User: Which surface does this minibinder cover on its target, the small ribosomal subunit protein bS20 from Actinomycetota?

Target sequence: MPNIKQQKKRVRTATRERLENLRYRSTVKTLTKRLQSAVAEGDEERAAAEHRELVRAIDKATSRRALHRNTAARKKAQAARLLSGS

Starting binder: DEEEQEIIERIRRNVRLLERMAEADEDDGEGNEAIRELARLFRRFARNPSRRNMRELERFIRSMARRYGGNNPAYVILFRRLLRALEELEQ

Here is the predicted structure of the unmutated complex.
């Protein structure tokens, strides 16, 4: 017979993990917007700092499996193109 | 006219930046299609800077500003620059 307590624990664990993954992905989105704003304003020092923070957040999300490695590579390439500007 | 070409080049740089930003916002497919259309309208205008092509580009930018302007401050900055640059061309 199914163990109802163990099934409830599995549901709570999955929900927490889903919420944590949403946080990692949301951080990447927020930092992407910060980088975009710094680039749009022409603030080169801020853009470099925001780029470093964004790369860190992408790596963290990848290590936590909130982002697939292929998605992470694509997001890093897009971030780098924003900085190159030329 | 050298002044007009400088303004058009400024518009071109901002459109390219919008394209890169839309690329980085890949979760918004509708927004990405809108930026591609903006770039297409700009290229048509750059090839033939008629009053008709300029008005079509301007109307599209204003429409985008109403739909997307509150969601991303970078887009607000760039849309305002584009509209100001088009206004300068009319003078």
């Amino acid at each position: 017979m199914p163990n109802i307590k163990q099934q409830k624990k599995r549901v709570r664990t999955a929900t927490r993990e889903r919420l944590e993954n949403l946080r990692y992905r949301s951080t990447v989105k927020t930092l992407t917007k910060r980088l975009q704003s710094a680039v749009a304003e022409g603030d080169e020092e801020r853009a470099a700092a925001e780029h470093r923070e964004l790369v860190r957040a992408i790596d963290k999300a990848t290590s936590r499996r909130a982002l697939h490695r292929n998605t992470a590579a694509r997001k890093k390439a897009q971030a780098a193109r924003l900085l190159s500007g030329s | 006219d050298e002044e007009e070409q400088e303004i058009i080049e400024r518009i071109r740089r901002n459109v390219r930046l919008l394209e890169r930003m839309a690329e980085a916002d890949e979760d918004d497919g509708e927004g990405n299609e809108a930026i591609r259309e903006l770039a297409r309208l700009f290229r048509r205008f750059a090839r033939n800077p008629s009053r008709r092509n300029m008005r079509e580009l301007e109307r599209f930018i204003r429409s985008m500003a109403r739909r997307y302007g509150g969601n991303n401050p970078a887009y607000v900055i760039l849309f305002r620059r584009l509209l100001r640059a088009l206004e300068e061309l009319e003078q």

Expert: It lies across two helical stretches. Binder helix 4 sits against target Q36, A40 and E41, while helix 1 reaches from that patch to target R74, Q78, R81 and L82. All structures and binding effects here are computed estimates that no experiment has checked.

User: What happens with R20→T/R81→K in the binder?

Expert: Computed binding goes up sharply, and this variant becomes the baseline. In helix 1, R20 lay against target R81 and G85, hydrogen-bonding to the G85 backbone. The shorter T20 nestles against target Q78, R81 and L82. In helix 4, lysine keeps arginine's hydrogen bond to the target's A40 backbone. Elsewhere, binder N71 gains a hydrogen bond to target K33, while binder M21 loses target A40. Since the swaps come together, neither can take sole credit.

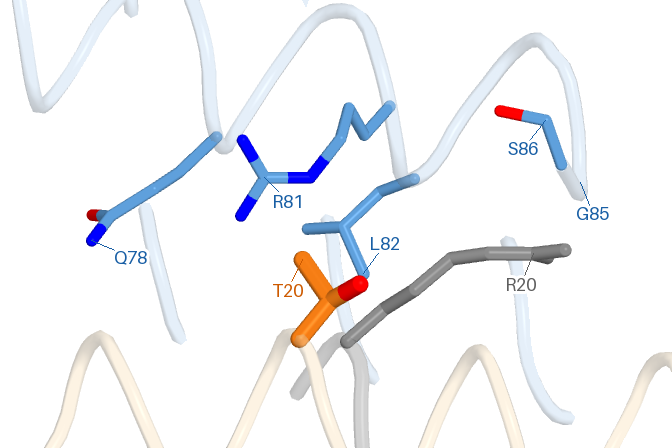
R20→T beside target Q78, R81, L82 and G85, with the old side chain gray, the new one orange and target residues blue. The close-ups each come from a single predicted structure, whose polar contacts are dashed; the description keeps to bonds found in a majority of the models.

User: And A24→K, in helix 1?

Expert: The modelled interface improves, so K24 is carried forward. Alanine only grazed target Q36 and Q78, and lysine has no lasting partner. The binder's T20 backbone gains a hydrogen bond to target Q78, while binder E26 loses its salt bridge to target R74, so the benefit may be indirect.

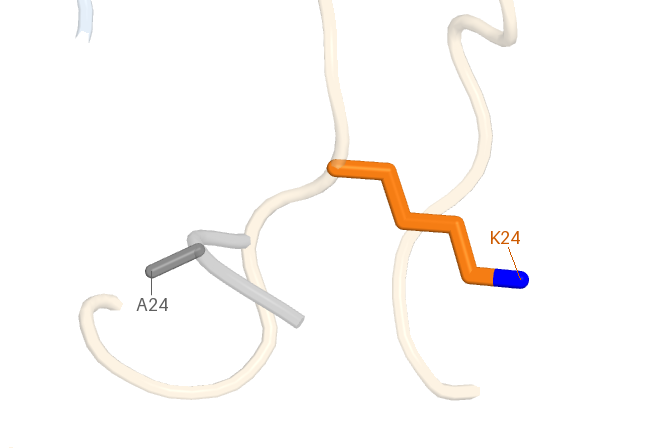
A24→K, with the old binder overlaid on the new pose and no target residue near enough to draw.

User: What does M21→Y do in the same helix?

Expert: Computed binding goes down steeply. Methionine rests against target Q36, whereas with tyrosine the binder has no reliable placement. A broad, rigid ring may not fit where a flexible chain does.

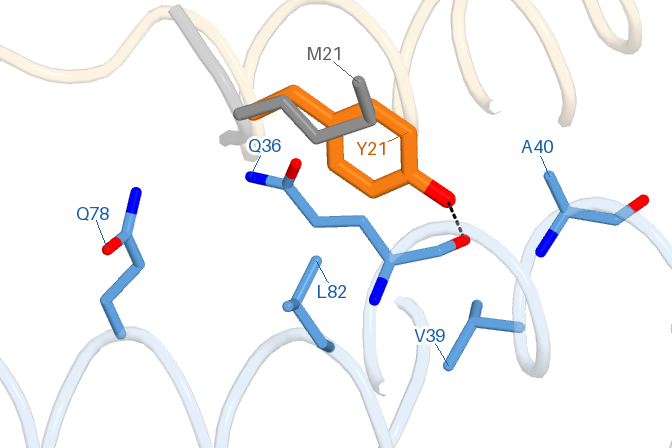
M21→Y near target Q36, V39, A40 and L82.

User: How about E23→D, also in helix 1?

Expert: The modelled interface deteriorates. Both acids form a salt bridge with target R81, but binder N71 loses its bond to target K33. Aspartate is a carbon shorter, so keeping the bridge may require a less favorable fit.

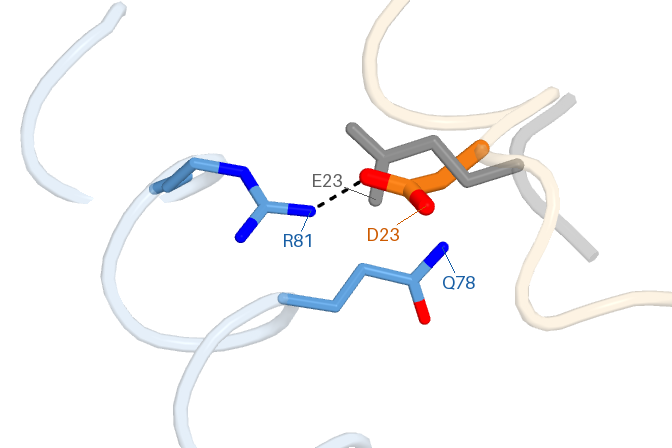
E23→D beside target Q78 and R81.

User: And E26→W, farther along?

Expert: Down goes computed binding. Glutamate only brushes target R74, tryptophan finds no stable contact, and the binder's N71 bond is lost. Removing an acid near a basic patch could be the cost.

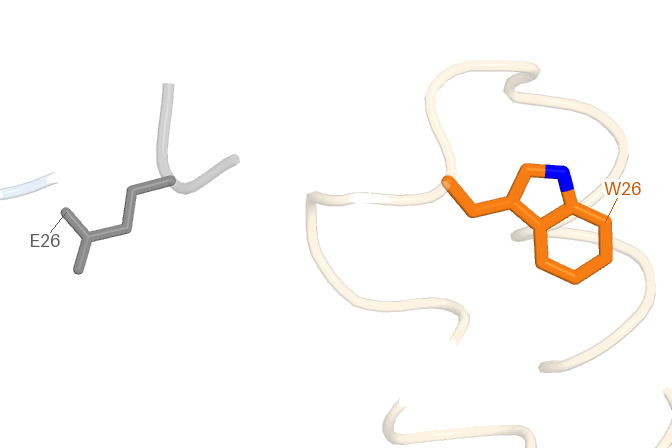
E26→W, with the old binder overlaid on the new pose and no target residue within drawing range.

User: What about K81→R in binder helix 4?

Expert: The modelled interface deteriorates badly. Lysine hydrogen-bonds to the target's A40 backbone, but restoring arginine leaves no dependable pose. This suggests lysine contributed to the first gain, though the contacts don't explain why, since arginine made the same bond in the starting design.

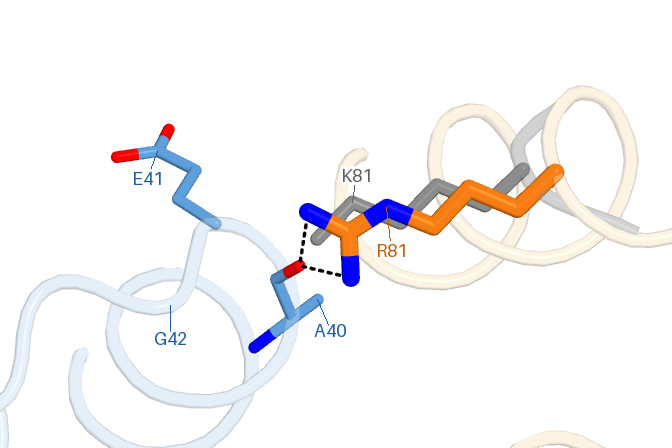
K81→R near target A40, E41 and G42.

User: How does P73→L fare, early in helix 4?

Expert: Computed binding goes down. Either side chain just skims target S37, and binder N71 again loses target K33. Proline often suits the start of a helix, so its value may be structural.

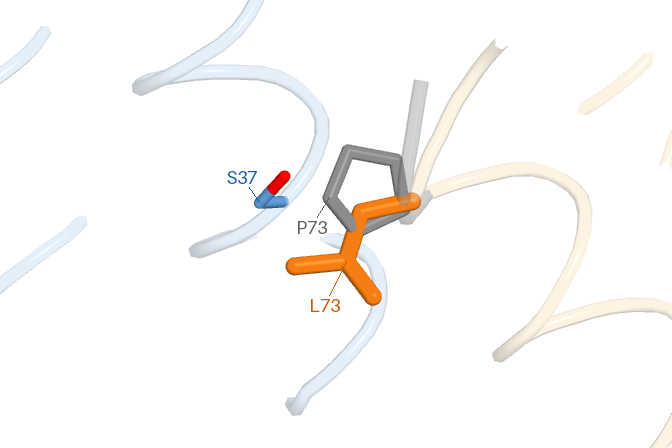
P73→L beside target S37.

User: What comes of D25→E in helix 1?

Expert: The modelled interface deteriorates. The longer acid only grazes target R74, as aspartate does. The binder's N71 bond disappears, but the local contacts offer no explanation.

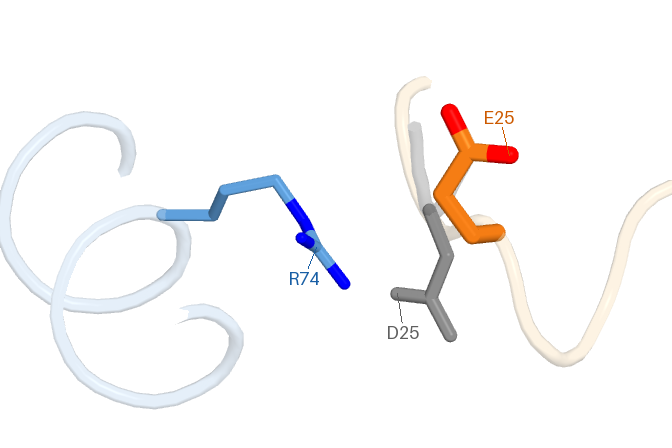
D25→E beside target R74.

User: And K81→E in the binder?

Expert: Computed binding goes down a long way, with no trustworthy pose. Glutamate cannot replace lysine as a hydrogen-bond donor to the target's A40 backbone, and it may also repel target E41.

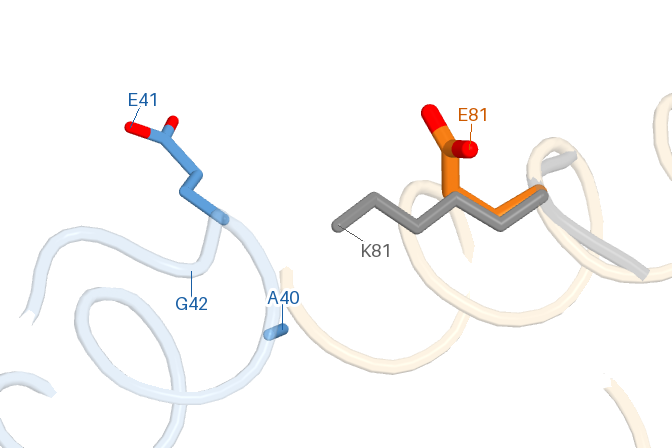
K81→E, overlaid on the baseline pose, near target A40, E41 and G42.

User: What about L78→N in binder helix 4?

Expert: The modelled interface deteriorates severely. Leucine sits against target A40, while the asparagine variant has no convincing placement. A short polar amide is probably a poor cover for alanine's methyl group.

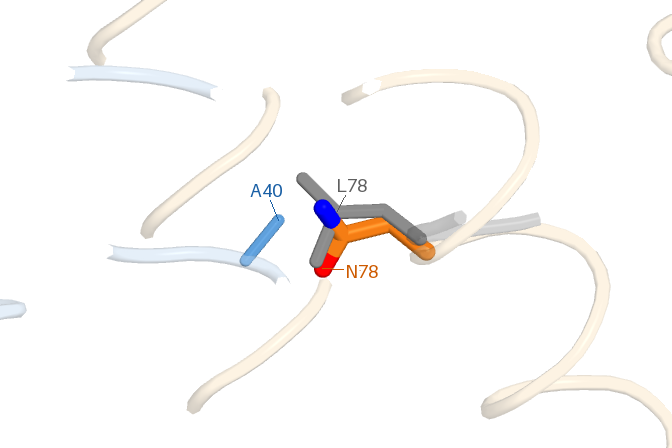
L78→N beside target A40.

User: How do T20→Q/E23→S work out in helix 1?

Expert: Computed binding goes down markedly. T20 touches target L82 and bonds through its backbone to target Q78, whereas glutamine only skims target R81, L82 and G85. Serine gives up E23's salt bridge to target R81 and merely brushes target Q78. Either loss could matter.

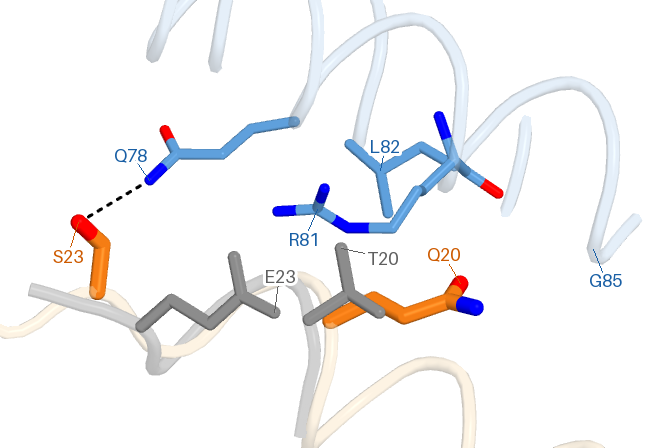
T20→Q/E23→S near target Q78, R81, L82 and G85.

User: And T20→S/K81→G in the binder?

Expert: The modelled interface deteriorates greatly, leaving no reliable pose. Serine lacks a methyl group that may help threonine meet target L82. Glycine removes the side chain that bonds to target A40 and may loosen helix 4. Their effects can't be separated.

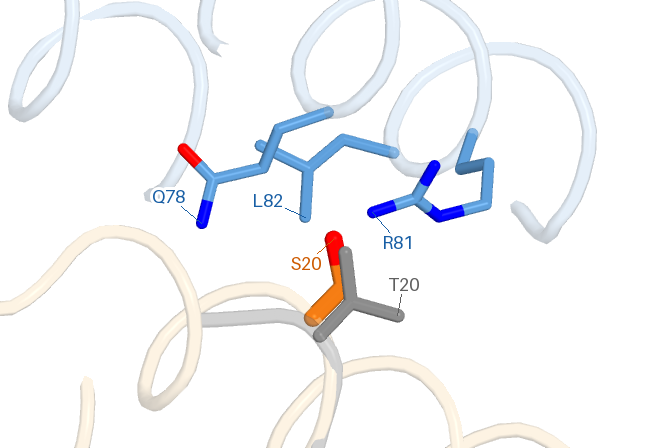
T20→S, with the variant overlaid on the baseline pose, near target Q78, R81 and L82.

User: What does I77→T do in helix 4?

Expert: Computed binding goes down. Threonine lies against target A40 and E41 just as isoleucine does, but offers less nonpolar surface, which may account for the drop.

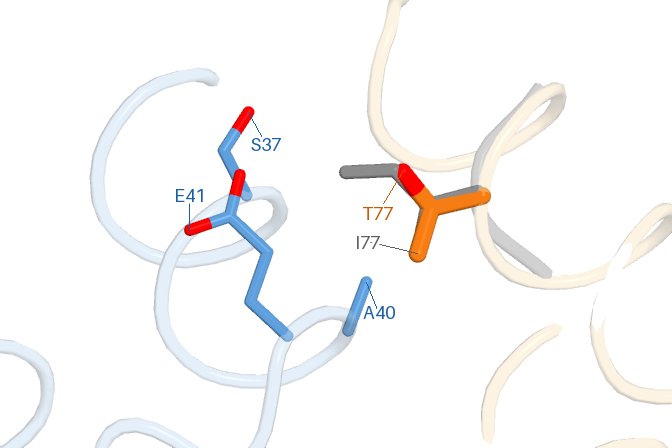
I77→T near target S37, A40 and E41.

User: And I77→A?

Expert: Here computed binding goes down much further. Alanine hardly reaches target A40 and loses target E41, and the binder's N71 bond goes too. The position seems to need enough bulk to span the gap.

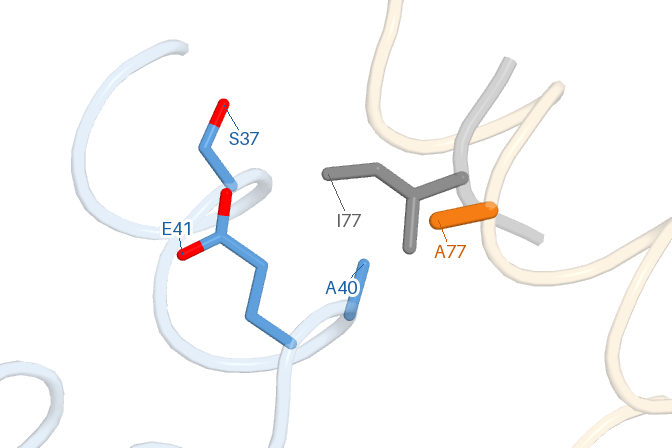
I77→A near target S37, A40 and E41.

User: What happens with K24→M in helix 1?

Expert: The modelled interface improves, making this the baseline. Where lysine had no steady partner, methionine settles against target Q78 and L82, plausibly because its uncharged, flexible chain suits leucine's greasy surface. Binder D27 also gains a salt bridge with target R74. The binder's T20 and N71 hydrogen bonds both vanish, so neither appears essential.

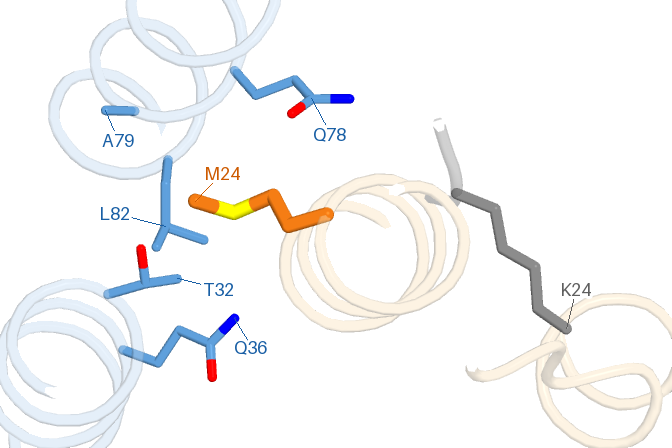
K24→M, with the old binder overlaid on the new pose, near target T32, Q36, Q78 and L82.

User: How about L78→R in the binder?

Expert: Computed binding goes down. Arginine still touches target A40, and binder M24 picks up target T32, but binder L17 loses target V39. Arginine's hydrocarbon stem may partly mimic leucine, which would explain why the drop is milder than with asparagine.

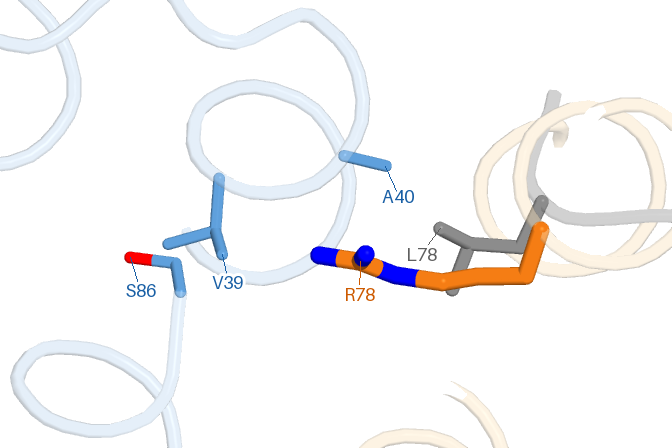
L78→R near target V39, A40 and S86.

User: And G70→E, in the loop before helix 4?

Expert: Computed binding holds about level, and the baseline keeps glycine. Neither residue engages the target steadily. Binder M21 gains contact with target L82, while binder N72 loses its hydrogen bond to target Q36.

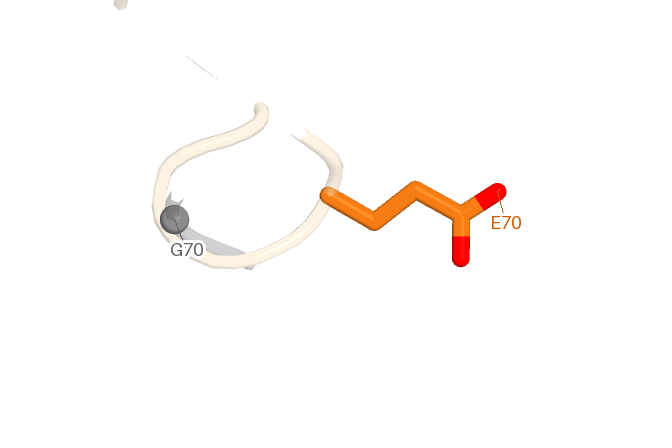
G70→E, with the old binder overlaid on the new pose and no target residue close enough to show.

User: What does I77→T do now that the binder has M24?

Expert: The modelled interface is essentially unchanged, and isoleucine stays. Threonine keeps the contact with target A40 and now hydrogen-bonds to target E41 instead of simply leaning on it. That may offset its smaller nonpolar surface, so a swap's effect can depend on its background.

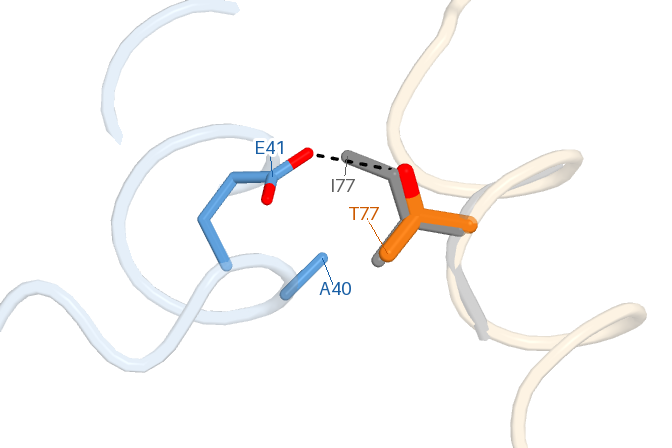
I77→T beside target A40 and E41.

User: And M64→L in helix 3?

Expert: Computed binding scarcely moves, so the swap isn't kept. Neither hydrophobic side chain makes lasting contact with the target.

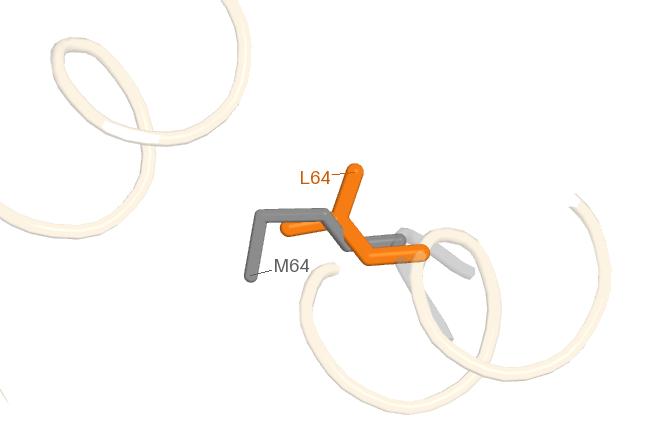
M64→L, with no target residue near enough to draw.

User: Which design comes out best overall?

Expert: The one carrying R20→T/A24→M/R81→K relative to the start. Its computed binding is far higher, and its interface is predicted with confidence.

Final binder: DEEEQEIIERIRRNVRLLETMAEMDEDDGEGNEAIRELARLFRRFARNPSRRNMRELERFIRSMARRYGGNNPAYVILFRKLLRALEELEQ

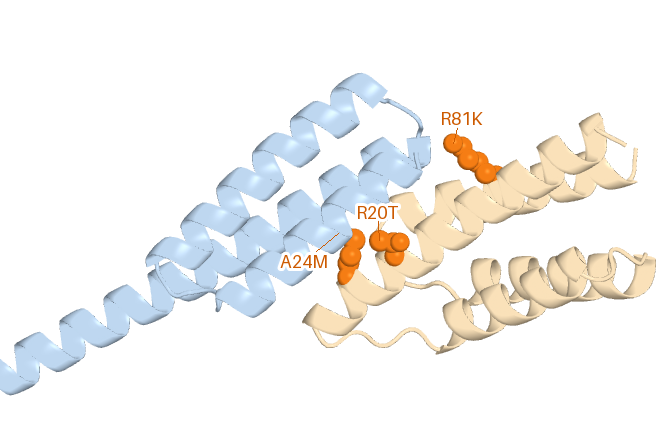
The final complex, with the target pale blue, the binder pale orange and side chains that differ from the start as orange spheres.

User: So what does this target want from a binder?

Expert: The predictions favor nonpolar contact on both target helices, edged with polar partners. In helix 1, they favor flexible methionines at binder position 21, against target Q36, and 24, against target Q78 and L82. Binder L17 covers target V39 and G85, and compact T20 meets target L82, though neither is varied alone.

In helix 4, they favor leucine at binder position 78 and a branched side chain at 77, both over target A40, with lysine at 81 bonding to that residue's backbone.

The target's basic residues pair with acids: binder E23 with target R81, where glutamate does better than aspartate, and binder D27 and D28 with target R74 and K75.

In the binder, the predictions argue against tyrosine at 21, alanine at 77, asparagine or arginine at 78, and arginine or glutamate at 81. They also favor leaving D25, E26 and P73 in place, even though these make little direct contact.